The surface that this nanobody covered on its target, a NIPSNAP family containing protein from Pseudomonadota, combined a helical face with a neighboring strand. The helices offered nonpolar side chains bordered by polar and charged ones, while the strand offered backbone groups for hydrogen bonding. All structures and outcomes described here were predicted by computation, and none was measured.

The target sequence was: MLYDVRTYTCRAGTLKKHLSLYAQSGFDIQRHHLGEPLAYLQTETGNVNSYTHIWIYQNAADREQRRATLQRDPKWQDYLMESAQAGYLLSQETRLMVPTSFFKP

The starting nanobody was: QVQLQESGGGLVQAGGSLRLSCAASGYSISTSLIAWYRQAPGKEREFVAAINDYGGTKYADSVKGRFTISRDNAKNTVYLQMNSLKPEDTAVYYCAALDVPVSKKGNYWGQGTQVTVSS

Modelled complex:
């Protein structure tokens, strides 16, 4: 199993606005193509203008295929354009991770 | 490693034109949305234009009809053609990539290119 761990940072004071836009216009579309996320968490301490979400794939080929179907969806493209125009996001970071041998979620 | 590099800024008189370039390396721009933003001194960053991987475009109202965003996938580069420039267009211009599929860090920002429009 391959875990795609993504942390997004927003401009100060805009995290709530961004999450509302995503929940309204992007989440259902992304979930349709990628499946249920493992987690969707906003940062409580530290960089409080950030959130982390985690997606699970069988392997790198599965990730590539499912993300390709997402990118071809016009509703997803409309969300990305709306997000770009809103300008809340400053950065995102992704890490591809695998479970350790001693613990499998 | 994914990187974005802006170029093409400079000093120009009002009514003039410039073309900005956003060259990407480390991934294909055909897989993400590229947006231009600008920031004047003491102001918040504002949206200018975006192009998605299907050629759809969006513009801020303040630049519609004067600016054109375009993409050359073979050169892995996005362009911002800026015509009929006004002093109000003076800013540092940044490009950014949204939802980069292969990188550890997304919404990649270039370092910016200065555009100065004199009256």
């Amino acid at each position: 199993m391959l875990y795609d761990v993504r942390t997004y940072t927003c401009r100060a004071g805009t995290l709530k606005k961004h999450l509302s836009l995503y929940a309204q216009s992007g989440f259902d579309i992304q979930r349709h193509h990628l499946g249920e996320p493992l987690a969707y968490l906003q940062t409580e301490t530290g960089n409080v203008n950030s959130y982390t979400h985690i997606w699970i794939y069988q392997n790198a080929a599965d990730r590539e295929q499912r993300r390709a179907t997402l990118q071809r969806d016009p509703k997803w493209q409309d969300y990305l354009m709306e997000s770009a125009q809103a300008g809340y996001l400053l950065s995102q970071e992704t890490r591809l991770m695998v479970p350790t041998s001693f613990f499998k979620p | 490693q994914v990187q974005l590099q802006e170029s093409g800024g400079g000093l120009v008189q009002a009514g003039g034109s410039l073309r900005l370039s956003c060259a990407a390396s480390g991934y294909s721009i055909s897989t993400s949305l590229i947006a231009w933003y600008r920031q004047a001194p003491g102001k918040e960053r504002e949206f200018v234009a975006a192009i998605n991987d299907y050629g759809g475009t969006k513009y801020a109202d303040s630049v519609k009809g004067r600016f054109t965003i375009s993409r050359d996938n073979a050169k892995n580069t996005v362009y911002l053609q800026m015509n009929s420039l006004k002093p109000e267009d003076t800013a540092v211009y940044y490009c950014a990539a949204l939802d980069v599929p292969v990188s550890k860090k997304g919404n990649y920002w270039g370092q910016g290119t200065q555009v100065t429009v004199s009256s």

Numbering runs sequentially along each chain and follows no antibody scheme. At the start, the binder's CDR1 and CDR2 loops lay against the helical face, around target Gln77, Leu80 and Met81. CDR3 reached across to target Arg67 and the strand at Gln92 to Thr94, and framework residues joined in. Each variant was built on, and compared with, the best design so far, called the template.

Against the target, Leu33 to Arg in CDR1 made for a far worse predicted binder. The leucine had rested on target Leu80 and Met81, whereas with arginine no reliable binding arrangement emerged. A likely reason was the cost of burying a charged, well-hydrated group against nonpolar side chains that could not replace its water.

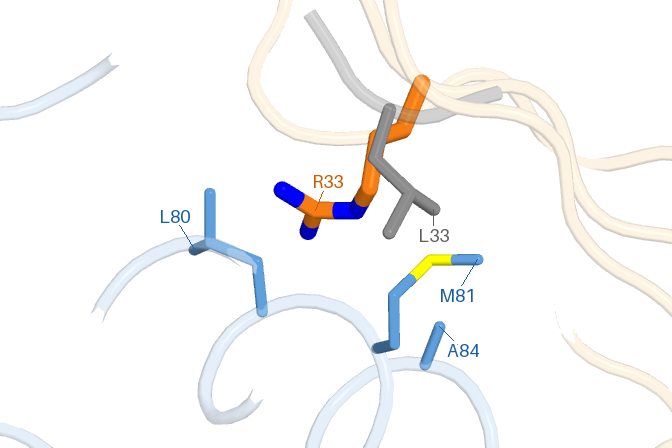
Leu33 to Arg is shown near target Leu80, Met81 and Ala84, with the old side chain gray, the new one orange and target residues blue. Throughout, dashed lines are the polar contacts of just the one model drawn; only those that persist from model to model count as bonds in the text.

Thr57 to Ile, within CDR2, had a neutral influence on predicted binding. Both residues only grazed target Met81, so the added hydrocarbon apparently found little to cover. Some contacts elsewhere lapsed without evident cost, including the salt bridge from binder Asp99 to target Arg6.

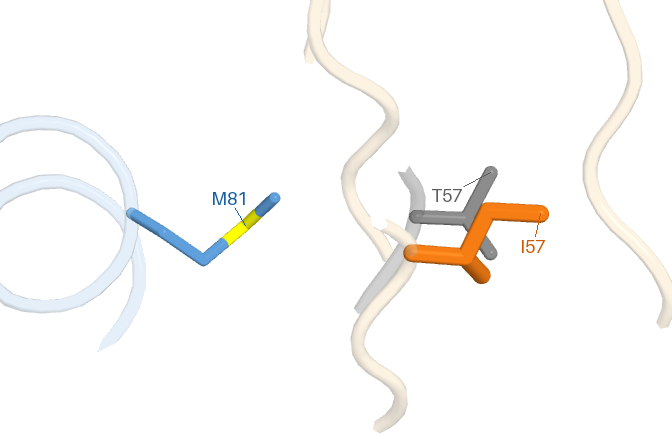
Thr57 to Ile is shown beside target Met81.

Carrying Ser103 to Gly in CDR3, the nanobody was predicted to bind as before. This position hydrogen bonded to target Thr94 through its backbone, and glycine preserved that bond. The serine hydroxyl therefore seemed dispensable.

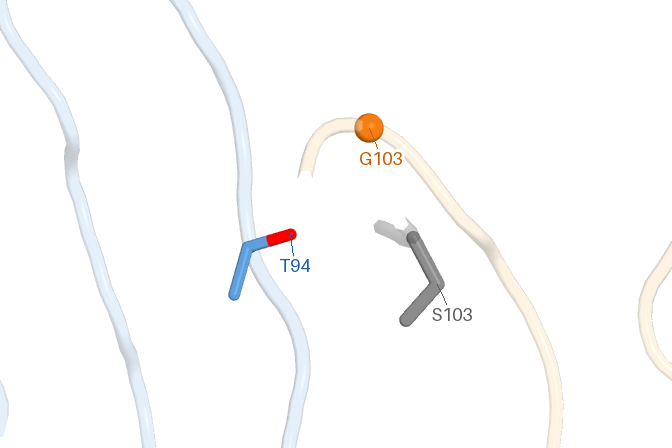
Ser103 to Gly is shown with target Thr94.

When Thr57 was changed to Ala, the nanobody was expected to bind equally well. Alanine remained at the fringe of target Met81, and the loss of a hydrogen bond between binder Asp53 and target Gln77 was tolerated. With larger and smaller residues both neutral, position 57 appeared to contribute little.

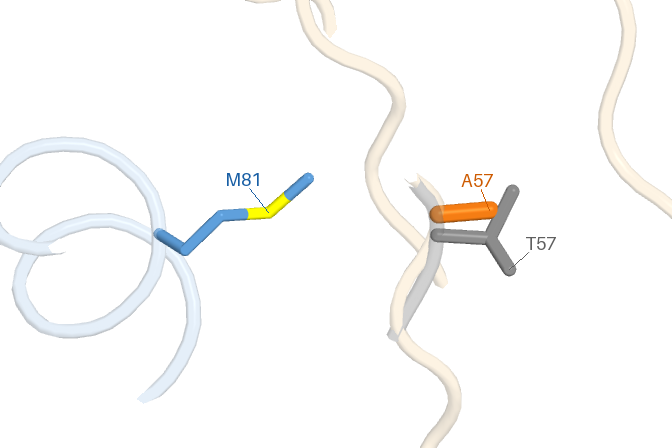
Thr57 to Ala is shown beside target Met81.

Relative to the template, Asn52 to Phe and Lys58 to Arg in CDR2, together with Ser103 to Arg in CDR3, made the modelled interaction far weaker. The binder adopted a different pose. Phe52 touched target Gln77 and Leu80 as well as Met81, the partner of the asparagine. Lys58 had lain against target Met81 and hydrogen bonded to Gln85, but Arg58 met Pro74 and Gln77 and formed a salt bridge with Asp78. Arg103 lost the backbone bond to target Thr94 and found no stable partner. The new contacts apparently did not compensate for the old arrangement, although no single substitution could be blamed.

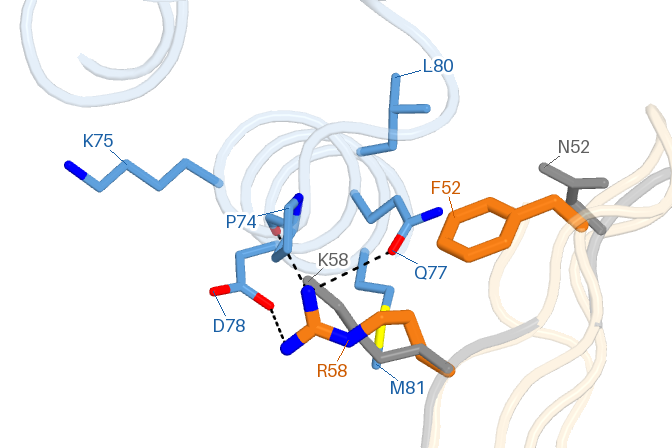
Lys58 to Arg and Asn52 to Phe are shown near target Pro74, Gln77, Asp78, Leu80 and Met81, with the old binder laid onto the new pose.

Lys105 to Asp in CDR3 made for an essentially unchanged binder in the prediction. The lysine had leaned on target Glu93, while aspartate only brushed Thr94. Nearby, binder Asp99 exchanged a backbone hydrogen bond to target Gln92 for one to Gln71, and binder Pro101 lost its bond to target Arg63. Tolerance of the reversed charge suggested that attraction to target Glu93 mattered little. The starting design remained the template.

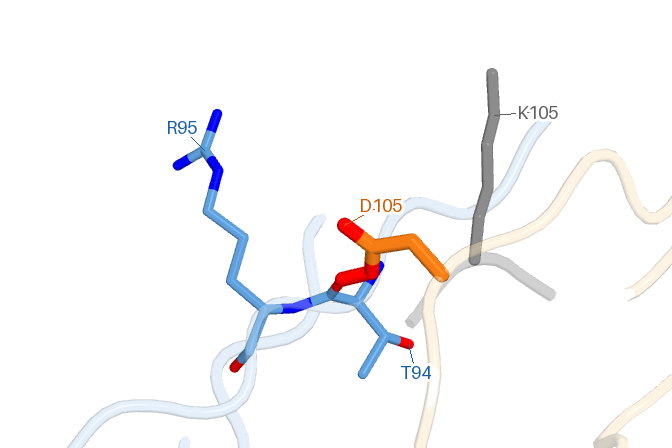
Lys105 to Asp is shown near target Thr94 and Arg95, with the old binder laid onto the new pose.

Asn107 to Leu, within CDR3, strongly favored predicted binding. Asparagine had made no lasting contact with the target. Leucine lay along target Leu89, Leu90, Ser91 and Gln92, and its backbone hydrogen bonded to Gln92. A nonpolar side chain sheds water more cheaply than an amide, which plausibly let the loop settle against the strand. The gain came despite the loss of the salt bridge between binder Asp99 and target Arg6, and this variant became the template.

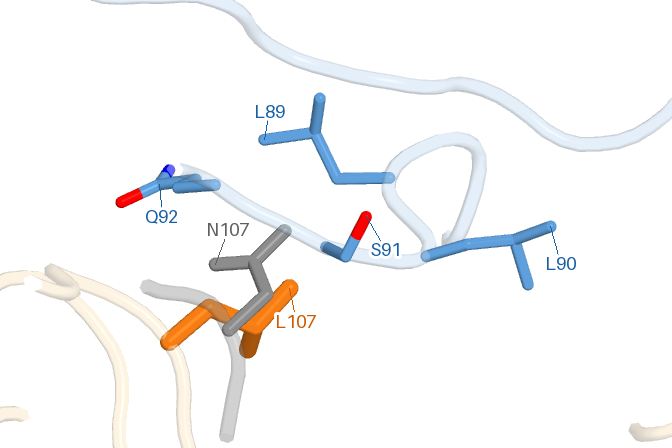
Asn107 to Leu is shown with target Leu89, Leu90, Ser91 and Gln92.

With Tyr54 to Ser in CDR2, the nanobody was predicted to bind about as readily as before. The tyrosine had covered target Pro74 and Gln77 and hydrogen bonded to the backbone of Arg72, and serine kept none of this. The contacts did not explain why the loss cost so little.

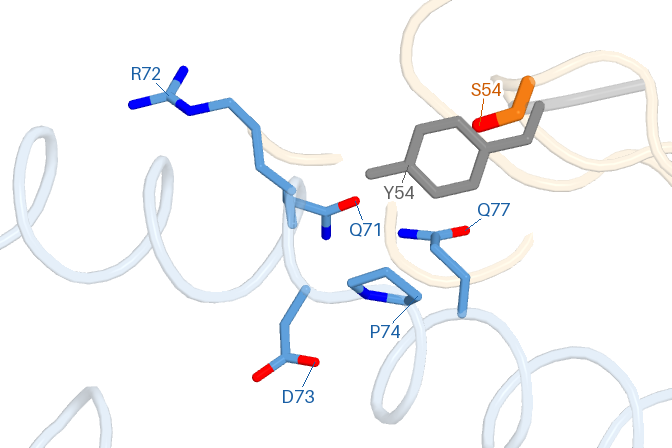
Tyr54 to Ser is shown near target Arg72, Pro74 and Gln77.

When Lys105 was changed to Asn, the nanobody was expected to bind equally well. In this template the lysine only skimmed target Gln92, and asparagine made similarly faint contact with Arg6 and Gln92. As with aspartate, the result suggested a peripheral position with no need for positive charge.

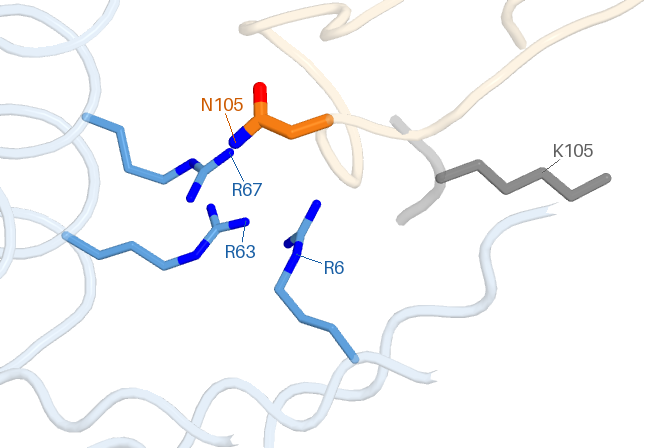
Lys105 to Asn is shown with target Arg6, Arg63 and Arg67, with the old binder laid onto the new pose.

Relative to the template, Leu33 to Lys in CDR1, with Thr57 to Leu and Lys58 to Gln in CDR2, made the computed interaction far weaker. Leu33 had covered target Leu80 and Met81, and Lys58 had engaged target Met81 and Gln85, but the variant could not be placed on the target with confidence. The resemblance to the Arg33 variant made a charge at position 33 a reasonable suspect, though the effects of the three substitutions were not separated.

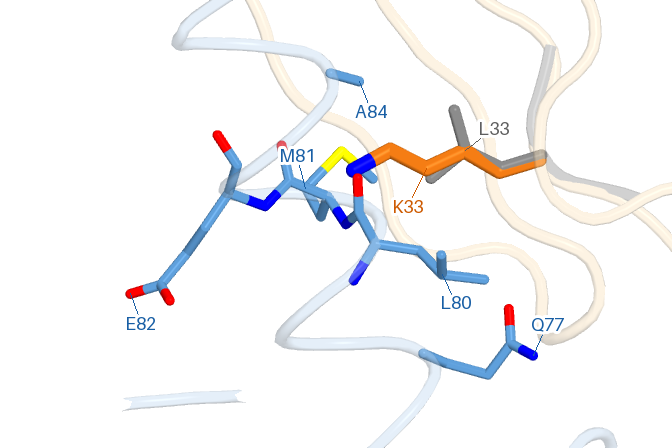
Leu33 to Lys is shown near target Leu80, Met81 and Ala84, with the variant laid onto the earlier design's pose.

Against the target, Ser103 to Thr made for a predicted binder of about the same strength. Serine had only glancing contact with target Arg63, and threonine with Arg63 and Thr94. The extra methyl group probably lay too far from the surface to matter.

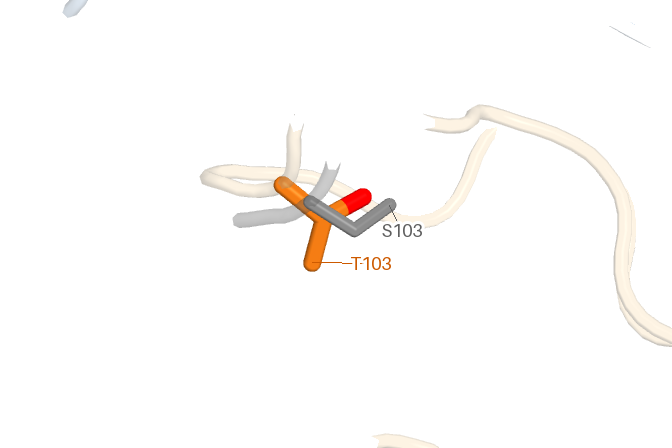
Ser103 to Thr is shown with no target residue close enough to be drawn.

Tyr54 to His, within CDR2, neither favored nor disfavored modelled binding. The smaller ring gave up the hydrogen bond to target Arg72 and the contact with Pro74, and scarcely reached Gln77. Together with the serine variant, this suggested that a residue could make conspicuous contacts yet add little net stability.

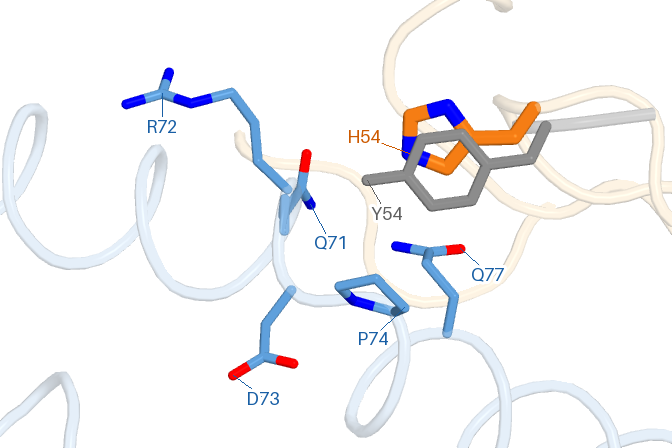
Tyr54 to His is shown near target Arg72, Pro74 and Gln77.

Bearing Asp53 to Pro in CDR2, the nanobody was predicted to bind more readily. Aspartate had hydrogen bonded to target Gln71 and rested against Gln77, and proline retained only the latter contact. The contacts alone thus did not account for the gain. Proline may have restrained the loop in a suitable shape, or removed the cost of partly burying a carboxylate. This variant, which also carried Leu107, became the template.

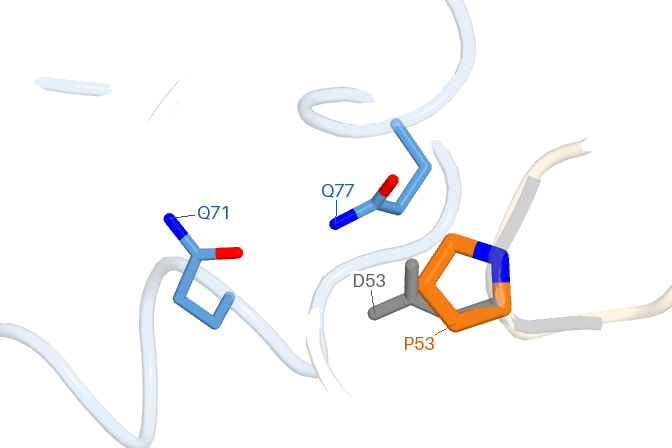
Asp53 to Pro is shown with target Gln71 and Gln77.

When Leu98 was changed to Phe in CDR3, the nanobody was expected to bind equally well. Both side chains sat against target Ala84. There seemed to be room for the aromatic ring, but it gained no new partner, and the template kept leucine.

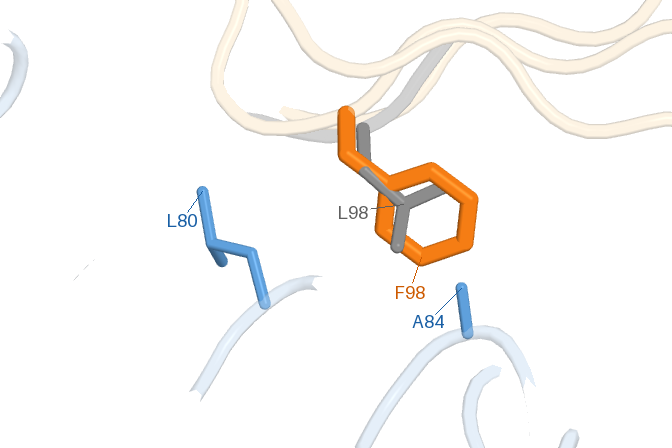
Leu98 to Phe is shown beside target Leu80 and Ala84.

Relative to the template, Tyr54 to Gly in CDR2, with Lys104 to Leu and Gly106 to Asp in CDR3, made the predicted interaction weaker. Gly54 kept only a trace of the tyrosine's contact with target Gln77. Leu104 maintained a backbone hydrogen bond to target Thr94, added one to Arg6, and lay against Thr94 and Leu96. Where Gly106 had hardly met the target, Asp106 formed salt bridges with target Arg6 and Arg67 and hydrogen bonds with Tyr8 and Gln92. Binder Leu107, meanwhile, no longer packed against target Gln92. The new contacts looked favorable and did not explain the decline. Dehydrating the aspartate or altering loop flexibility might have outweighed them, but the cause was not isolated.

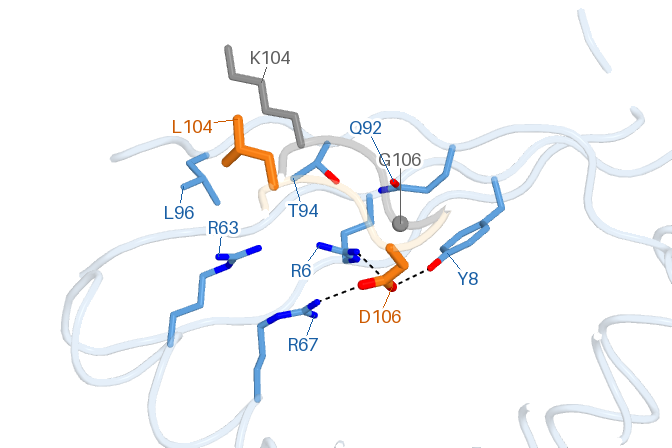
Lys104 to Leu and Gly106 to Asp are shown with target Arg6, Tyr8, Arg67, Gln92, Thr94 and Leu96.

Leu98 to Thr made for an unchanged binder in the prediction. The shorter, more polar side chain contacted target Leu80 in place of Ala84. Since threonine and phenylalanine were both tolerated, this position appeared undemanding about size.

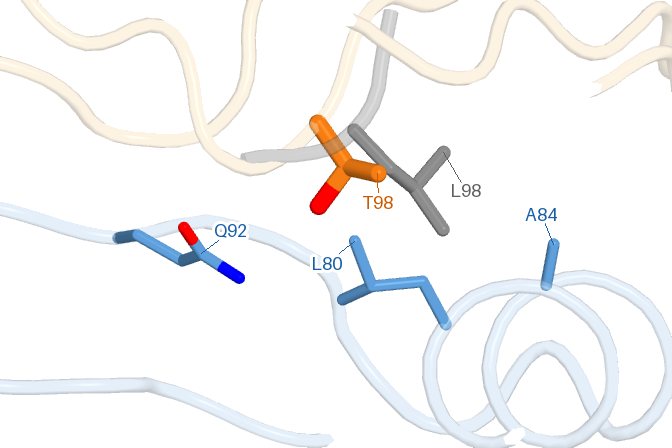
Leu98 to Thr is shown beside target Leu80 and Ala84.

Gly56 to Lys within CDR2, combined with Leu98 to Phe and Ser103 to Gly within CDR3, favored predicted binding. Gly56 had merely skirted target Met81, whereas Lys56 formed a salt bridge with Asp78. Phe98 stayed on target Ala84, and position 103 traded a faint contact with target Arg63 for one with Thr94. Hydrogen bonds appeared from binder Thr31 to target Gln71 and from the backbone of binder Gly106 to target Gln92, while binder Leu107 drew away from target Ser91.

The salt bridge was an attractive explanation, because the other two substitutions had each been neutral alone. Lys56 was never tried by itself, however, so the gain belonged to the combination. All three substitutions entered the template.

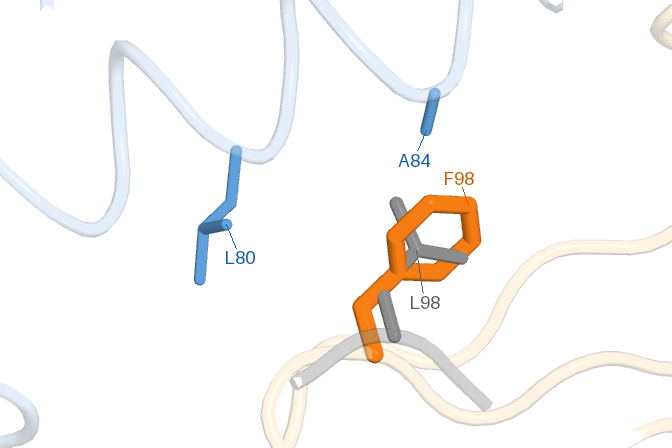
Leu98 to Phe is shown in this variant with target Leu80 and Ala84.

Carrying Leu33 to Phe in CDR1, Lys56 to Pro in CDR2 and Asp99 to Thr in CDR3, the nanobody was predicted to bind far less readily. Phe33 still covered target Leu80 and Met81 and extended to Ala84, but Pro56 lost the salt bridge to target Asp78. Thr99 kept contact with target Gln71 and Leu80 while giving up the aspartate's salt bridge to Arg67 and hydrogen bond to Trp76. The hydrogen bonds from binder Thr31 and Gly106 also disappeared. Lost charge pairing was a plausible cause, although crowding by the ring or backbone strain from proline could have contributed. The template was retained.

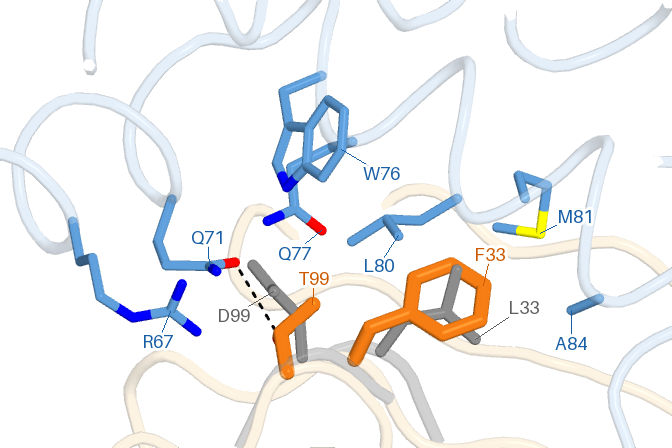
Asp99 to Thr and Leu33 to Phe are shown with target Arg67, Gln71, Trp76, Leu80, Met81 and Ala84.

The best design overall combined Asp53 to Pro, Gly56 to Lys, Leu98 to Phe, Ser103 to Gly and Asn107 to Leu. It was predicted to bind far better than the starting nanobody, and its interface was modelled with confidence.

Its sequence was: QVQLQESGGGLVQAGGSLRLSCAASGYSISTSLIAWYRQAPGKEREFVAAINPYGKTKYADSVKGRFTISRDNAKNTVYLQMNSLKPEDTAVYYCAAFDVPVGKKGLYWGQGTQVTVSS

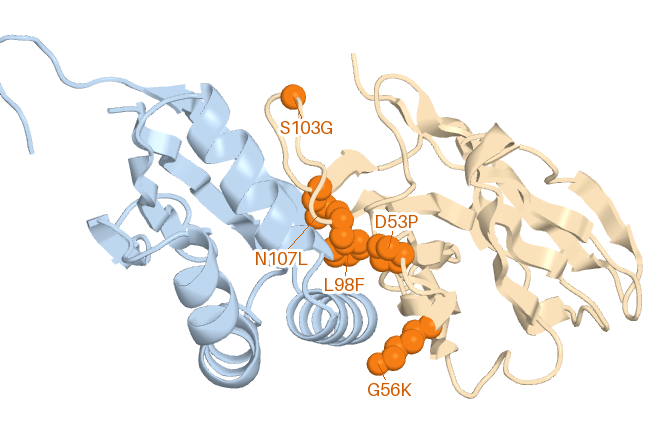
The whole final complex is shown with the target pale blue, the binder pale orange and the side chains that differ from the start as orange spheres.

For this target, the predictions favored a binder with two nonpolar anchors: Leu33 on target Leu80 and Met81, and Leu107 beside target Leu89 and Gln92. They also favored proline at binder position 53 and, on the evidence of combined substitutions only, complementary charges, with binder Lys56 facing target Asp78 and binder Asp99 facing target Arg67. Backbone hydrogen bonds from binder positions 104, 106 and 107 tied CDR3 to the target strand. Framework Tyr37, Glu44, Phe47 and Trp109 also met the target, but were never varied.

Binder positions 54, 57, 98, 103 and 105 tolerated every single substitution tried. The predictions argued against a positive charge at position 33, against combinations that removed the salt bridges at 56 and 99 or shifted the pose, and against assuming that additional contacts would improve predicted binding.